Interviewer: How does a small protein cover a greasy patch, satisfy the backbone of a strand edge and accommodate the acidic residues nearby? That is the problem at this site on an SDR family oxidoreductase from a Gammaproteobacteria bacterium.

The target is: MAAGKQMIRQQSGKIINISSTAGSKGNPHQLHYSAAKAGVISLTNNLAYMWAKHNINVNCILPGLIATDELKGYGIIPPDTDDDGNAIPKLELTPNPENVADLALFLASPASDALTGELYPIRAWLKSERFWQY

The starting 66-residue minibinder is: MDGVKASPATRRLLAAIVRAMRRGRTKEIVVNIVDDDDKPLRIILDDKGTITVFDEDGREVDRVPA

In silico complex, binder last:
């Protein structure tokens, strides 16, 4: 917690907690909600509450399946074109690590100063029929 | 990032976070990555622009200077 002590002294700071994905093991089921995810949510809520008086933002990103070359090799990540060769809409595709990182950058920026204690899912794969057809 | 022991997915996410930190203008960012299958990682961008990666025991496992 050394970074937290420094942020308290300076009355500013931004902490982004990311529950890394079940997709690292190729687990497609959200029903296996992990203890790690539950712990990160609780930590985010508690720290945000405790540190609001110090102007320290604490937020959480909850990614679902994230596209990597390894998971594409296993056939877990749906293709980016349909059977006719047309591009699949971006929001039906599996997010990539840059999508998670870009959200983290926004949550670290002054544009998010009013946001604390919140959970931010990146879950396009949960809503896409194409993911579940694999 | 070669010294970081983590799944390929976590290493890719870590690399993406480091790139985003270097693109941005905000300093003093703490990112925690927590996963059931990997040991937790903490990535800190300090006020000098140095990015340091720590393992669950608080040991520095990587550093990217400003």
């Amino acid at each position: 917690m050394a970074a937290g002590k420094q942020m308290i002294r300076q009355q500013s700071g931004k902490i982004i907690n990311i529950s890394s994905t079940a997709g690292s093991k190729g687990n497609p089921h959200q029903l296996h909600y992990s203890a790690a995810k539950a712990g990160v949510i609780s930590l985010t809520n508690n720290l945000a509450y405790m540190w609001a008086k110090h102007n320290i933002n604490v937020n959480c990103i909850l990614p679902g399946l994230i596209a990597t070359d390894e998971l594409k090799g296993y056939g877990i990540i749906p293709p980016d074109t349909d059977d006719d060769g047309n591009a699949i809409p971006k929001l039906e595709l599996t997010p990539n690590p840059e999508n998670v990182a870009d959200l983290a950058l926004f949550l670290a920026s002054p544009a998010s100063d009013a946001l604390t204690g919140e959970l931010y899912p990146i879950r396009a794969w949960l809503k896409s029929e194409r993911f579940w057809q694999y | 990032m070669d010294g970081v022991k983590a799944s390929p997915a976590t290493r890719r996410l870590l690399a993406a976070i480091v790139r985003a930190m270097r693109r941005g203008r905000t300093k003093e960012i703490v990112v925690n990555i927590v996963d059931d299958d990997d040991k937790p990682l903490r990535i800190i961008l300090d006020d000098k622009g140095t990015i340091t990666v720590f393992d669950e025991d608080g040991r520095e496992v990587d550093r990217v200077p400003a």

Designer: The binder lays its first helix against the target and pairs its first strand with a target strand. All structures and binding effects here are predicted, not measured.

Interviewer: Round one is R19W, in that helix, where arginine forms a salt bridge with target E98. How does binding shift, if at all?

Designer: Predicted binding shifts sharply downward. No reliable bound arrangement emerges, perhaps because tryptophan cannot replace the charge pairing.

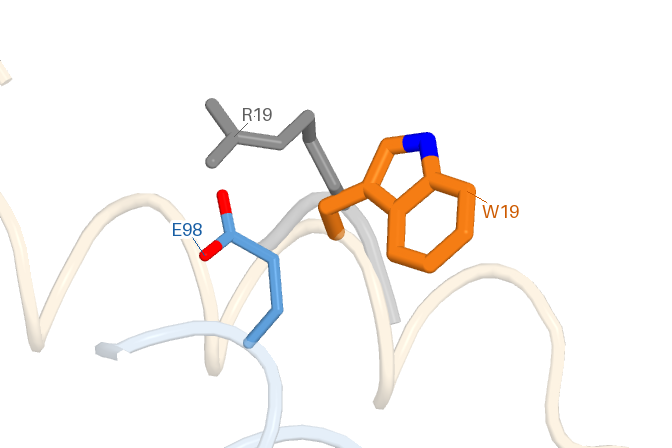
Binder R19W beside target E98, with the old side chain gray, the new one orange and target residues blue. Throughout, dashed lines are the polar contacts of just the one model drawn; the text goes by what most predictions agree on, which may be fewer bonds.

Interviewer: Helix residue A16 rests against target P97 and E98. Would A16S beat the running best?

Designer: Probably not; it would fall far short. The binder's placement becomes uncertain. A hydroxyl may be costly to bury there.

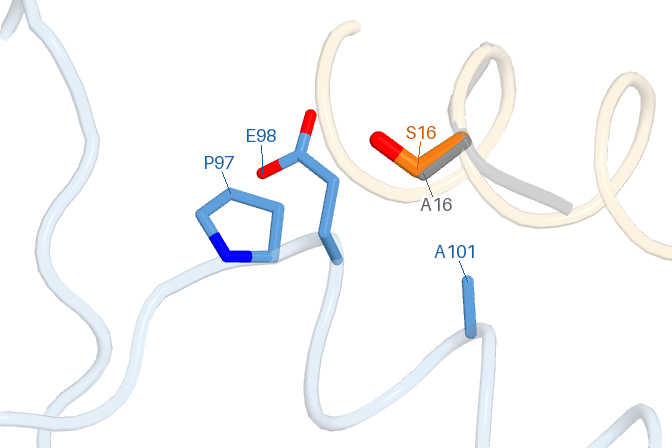
Binder A16S with target P97, E98 and A101.

Interviewer: Helix residue L13 contacts target I18 and V100. Is L13I predicted to strengthen or weaken binding?

Designer: Neither; it stays about the same. Isoleucine keeps target V100 and trades I18 for P97, apparently an even hydrophobic exchange. Ties are not carried forward.

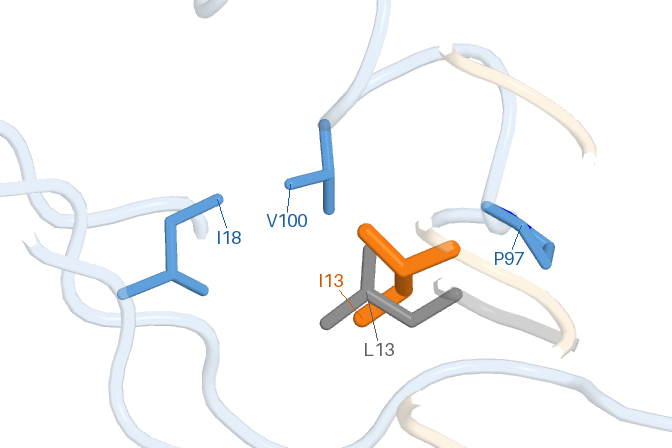
Binder L13I with target I18, P97 and V100.

Interviewer: Binder loop residue T26 has no consistent target contact. Is T26S a predicted improvement?

Designer: No, roughly equal. Serine hydrogen-bonds to the backbone of target A108, possibly just replacing a bond to water.

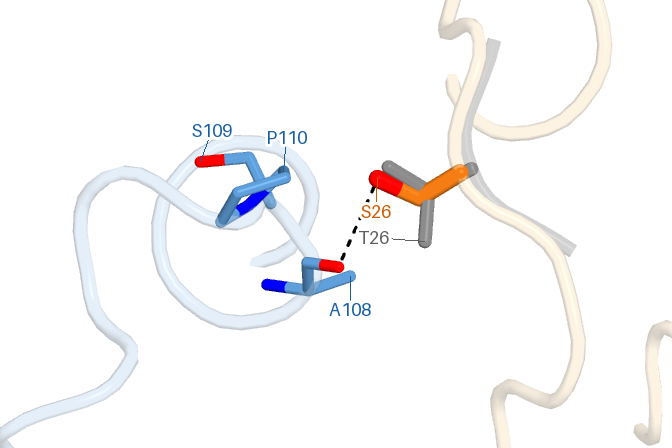
Binder T26S with target A108, S109 and P110.

Interviewer: What happens to affinity when A16D replaces the alanine against target P97 and E98?

Designer: Predicted affinity falls steeply, with no convincing complex. Aspartate probably crowds the spot and repels target E98.

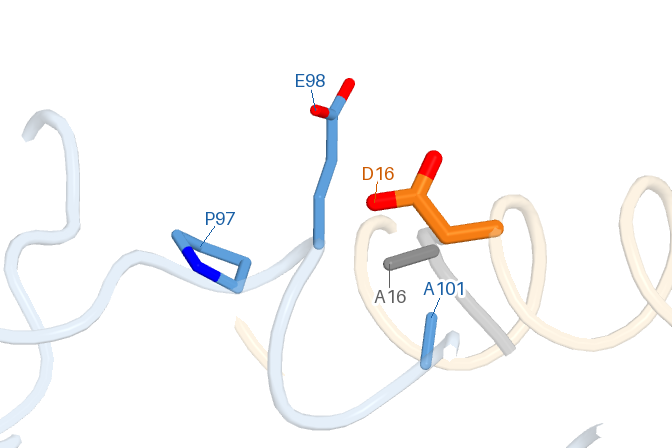
Binder A16D with target P97, E98 and A101.

Interviewer: In the binder's strand, N32 pairs with the backbone of target I16 and I18 and hydrogen-bonds to N17. Does N32R shift binding?

Designer: Predicted binding doesn't shift appreciably. Arginine keeps those bonds and also reaches target L43. The backbone pairing may matter more here than the side chain.

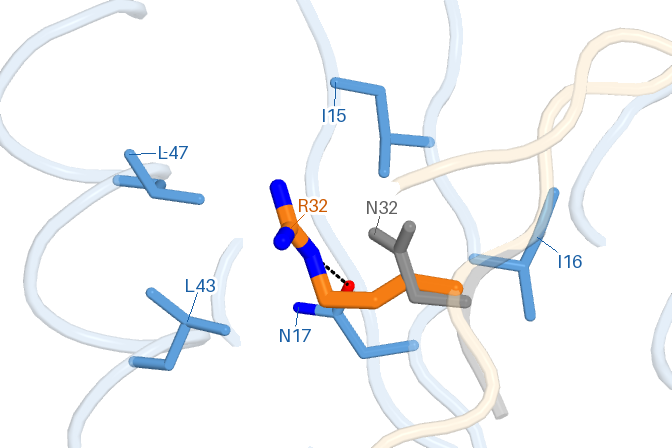
Binder N32R with target I16, N17 and L43.

Interviewer: Would L13K, replacing the leucine on target I18 and V100, beat the running best?

Designer: Probably not; it would fall short. The binder moves, with lysine forming a salt bridge to target D102 and touching L105, while binder R19 loses target E98. The charge seemingly abandons a hydrophobic spot that suits leucine or isoleucine.

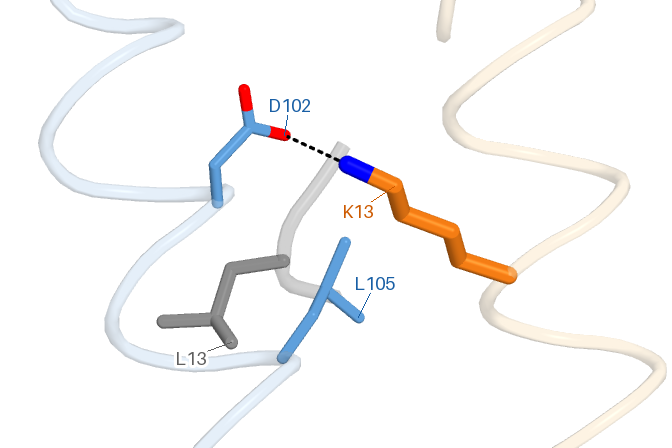
Binder L13K with target D102 and L105, the old binder overlaid on the new pose.

Interviewer: Helix residue A9 makes no lasting target contact. Is A9G predicted to strengthen or weaken binding?

Designer: Neither. Glycine only grazes target T68 and E70, so there seems little to gain or lose.

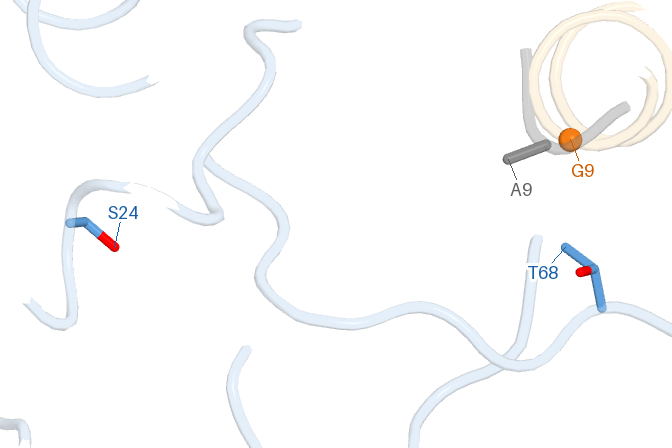
Binder A9G with target S24 and T68.

Interviewer: Binder strand residue I29 sits against target I16 and A108. Is I29E predicted to be an improvement?

Designer: No, a large step backward. The binder has no dependable placement, probably because a carboxylate would have to shed water among nonpolar neighbours.

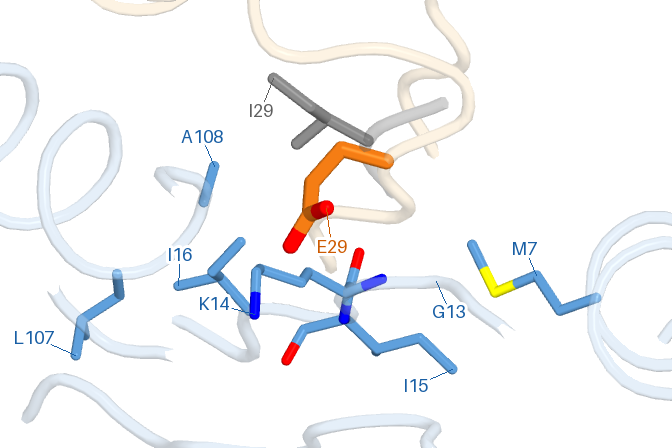
Binder I29E overlaid on the earlier pose, with target K14, I16 and A108.

Interviewer: Binder loop residue D35 leans on target S20. What happens to affinity with D35S?

Designer: Computed affinity falls. Serine still touches target S20, so the contacts don't explain the loss.

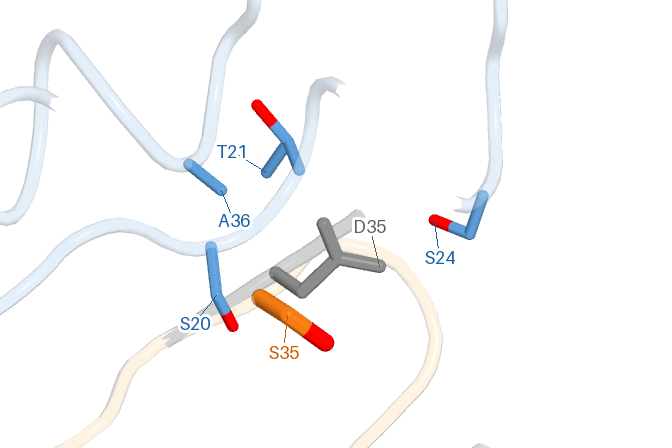
Binder D35S with target S20, T21, S24 and A36.

Interviewer: How does binding shift with A16I, at the alanine facing target P97 and E98?

Designer: Far downward, in the prediction. No clear binding mode remains, suggesting that a hydrophobic side chain must also be small to fit here.

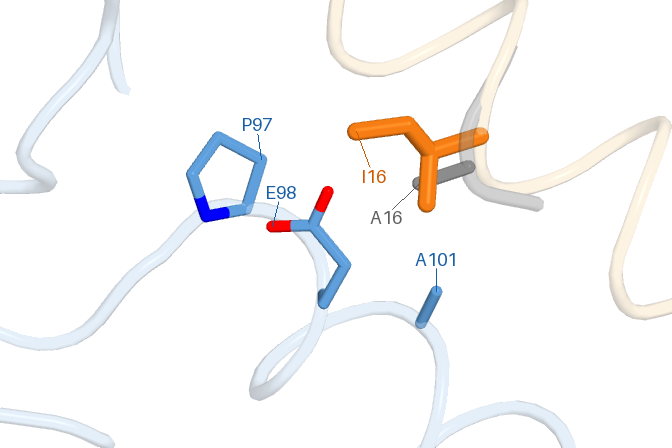
Binder A16I with target P97, E98 and A101.

Interviewer: Would A9T, at the helix alanine without a steady partner, beat the running best?

Designer: Probably not; they'd be even. Threonine brushes target T21, presumably too lightly to matter.

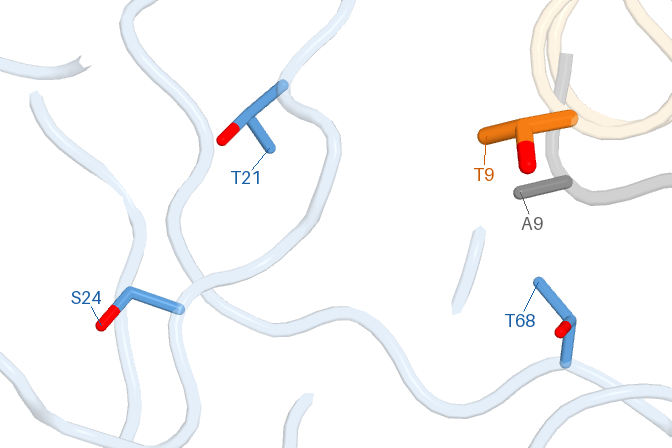
Binder A9T with target T21, S24 and T68.

Interviewer: Binder strand residue V31 just reaches target I16 and I18. Is V31I predicted to strengthen or weaken binding?

Designer: Predicted to weaken it. Isoleucine packs more fully against both, so the contacts alone give no explanation. The extra bulk might strain the strand pairing.

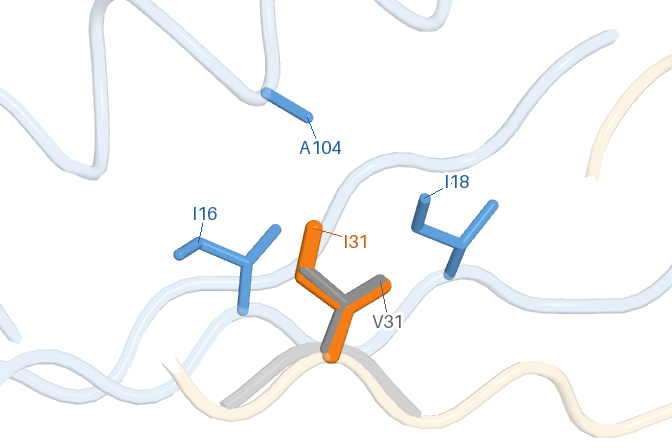
Binder V31I with target I16, I18 and A104.

Interviewer: Is A16T, again at the alanine on target P97 and E98, a predicted improvement?

Designer: No, a step backward, and the binder's position is unsettled. Alanine seems to suit this spot by being both small and nonpolar. Why threonine costs less than the other replacements is unclear. The starting design remains the running best.

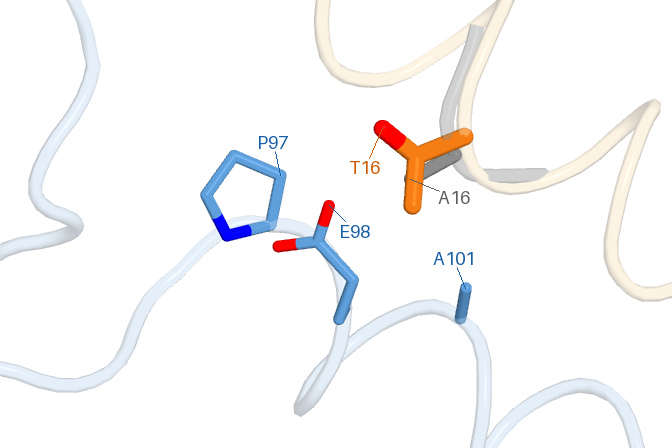
Binder A16T with target P97, E98 and A101.

Interviewer: Helix residue R12 forms a salt bridge with target D69. What happens to affinity with R12E?

Designer: Predicted affinity rises, and this becomes the running best. Glutamate lies against target T68 and D69 and hydrogen-bonds to the backbone of D69 and E70. The backbone of binder A9 also gains a bond to target E70. Backbone amides are good partners for a carboxylate, and these bonds plausibly outweigh repulsion from target D69.

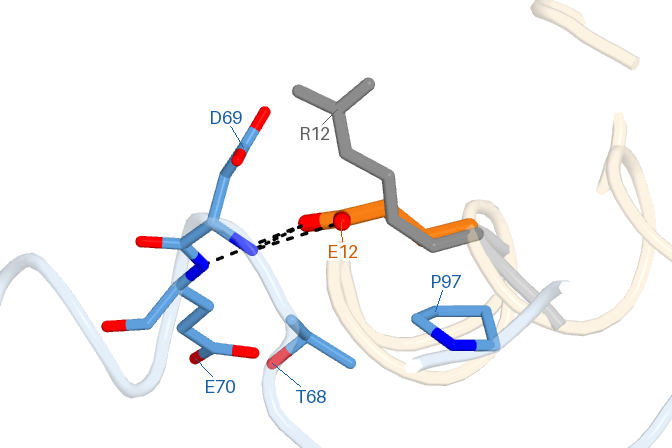
Binder R12E with target T68, D69 and E70.

Interviewer: Binder strand residue V30 touches target M7 and I15 and pairs with the backbone of I16. With R12E in place, does V30I shift binding?

Designer: Modelled binding stays level. Isoleucine loses target I15 but keeps M7 and the backbone pairing, which may be enough. Valine stays.

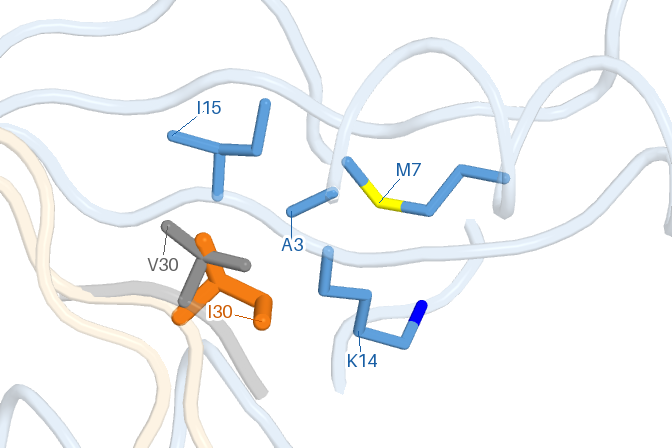
Binder V30I with target A3, M7, K14 and I15.

Interviewer: E28, on the same binder strand, has no stable target contact. Would E28N beat the running best?

Designer: Most likely, yes, and by a wide margin. Asparagine hydrogen-bonds to target Q10 and S12, including the S12 backbone, while its own backbone pairs with target K14. The shorter, neutral amide can both donate and accept hydrogen bonds, which probably helps extend the strand pairing. In the helix, binder I17 gains contact with target I18, and binder M21 with target A104 and A108. The substitution is carried forward.

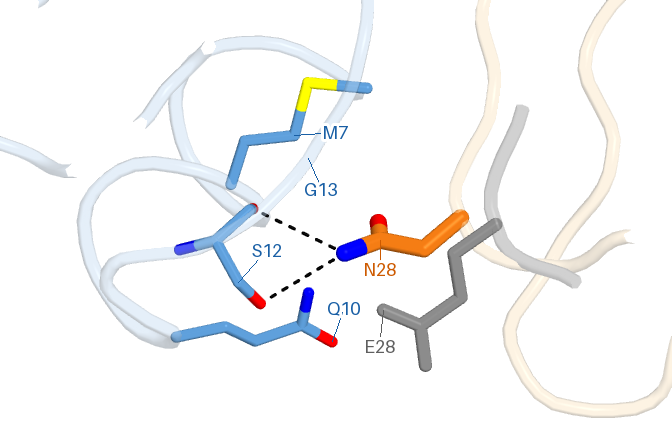
Binder E28N with target M7, Q10, S12 and G13.

Interviewer: Binder loop residue D36 hydrogen-bonds to target S34 and the backbone of target A36, which it also rests against. Is D36I predicted to strengthen or weaken binding?

Designer: Predicted to weaken it greatly. Isoleucine only skims target A35 and A36, and binder D37 loses target S24. A hydrocarbon side chain cannot make those hydrogen bonds, so the loop probably loses an anchor.

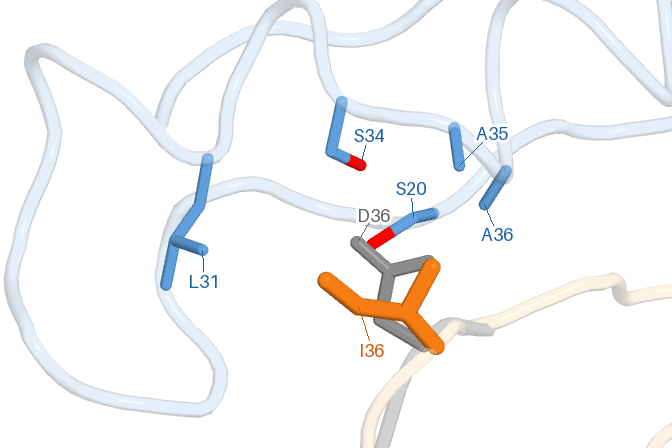
Binder D36I with target S34, A35 and A36.

Interviewer: Helix residue M21 now lies on target A104 and A108. Is M21L a predicted improvement?

Designer: No, roughly equal. Leucine makes only glancing contact with target L105 and A108, while binder T26 picks up target S109, perhaps compensating. Methionine stays.

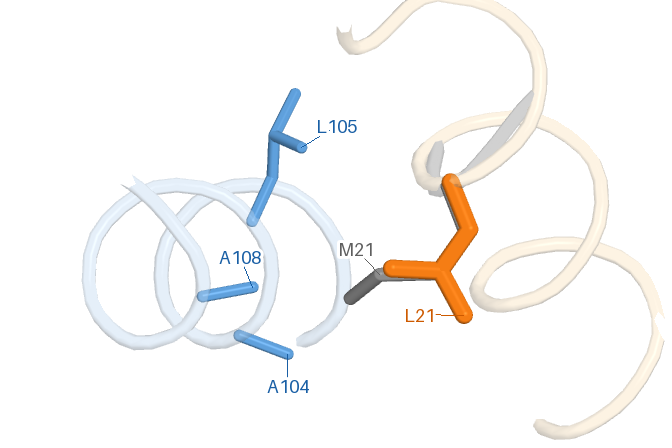
Binder M21L with target A104, L105 and A108.

Interviewer: Which design comes out best over all the rounds?

Designer: The one carrying the substitutions R12E and E28N. It is predicted to bind far better than the start, with a confidently modelled interface.

Its sequence is: MDGVKASPATRELLAAIVRAMRRGRTKNIVVNIVDDDDKPLRIILDDKGTITVFDEDGREVDRVPA

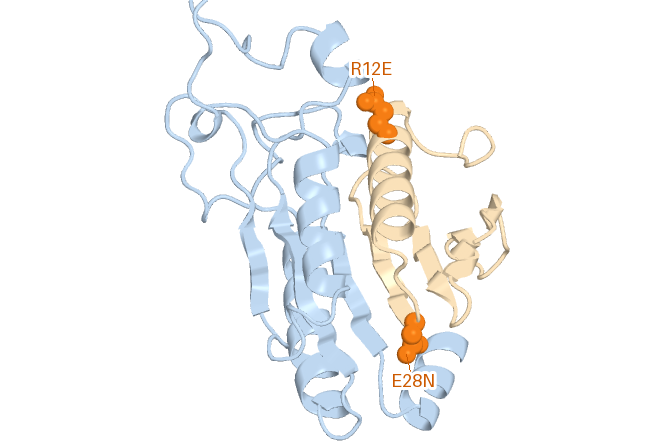
The final complex, with the target pale blue, the binder pale orange and the changed side chains, E12 and N28, as orange spheres.

Interviewer: What does this target want from a binder?

Designer: The predictions favor a strand whose backbone, at binder positions 28, 30, 32 and 34, pairs with the target from K14 to S20. Binder N28 adds a neutral amide at one end, while I29 and a modestly sized V31 supply hydrophobic packing. In the following loop, they favor aspartate at 35 and 36, both hydrogen-bonded to target serines and backbone in the final model.

Along the binder's helix, they favor glutamate at 12 for the target backbone, leucine or isoleucine at 13, alanine at 16 and arginine at 19 opposite target E98. Binder I17, A20 and M21 cover nonpolar surface, and R23 pairs with target D102, though of these only M21 is varied.

They argue against charge at binder positions 13 and 29, anything larger than alanine at 16, extra bulk at 31, and trading the polar contacts at 19 or 36 for hydrophobic side chains.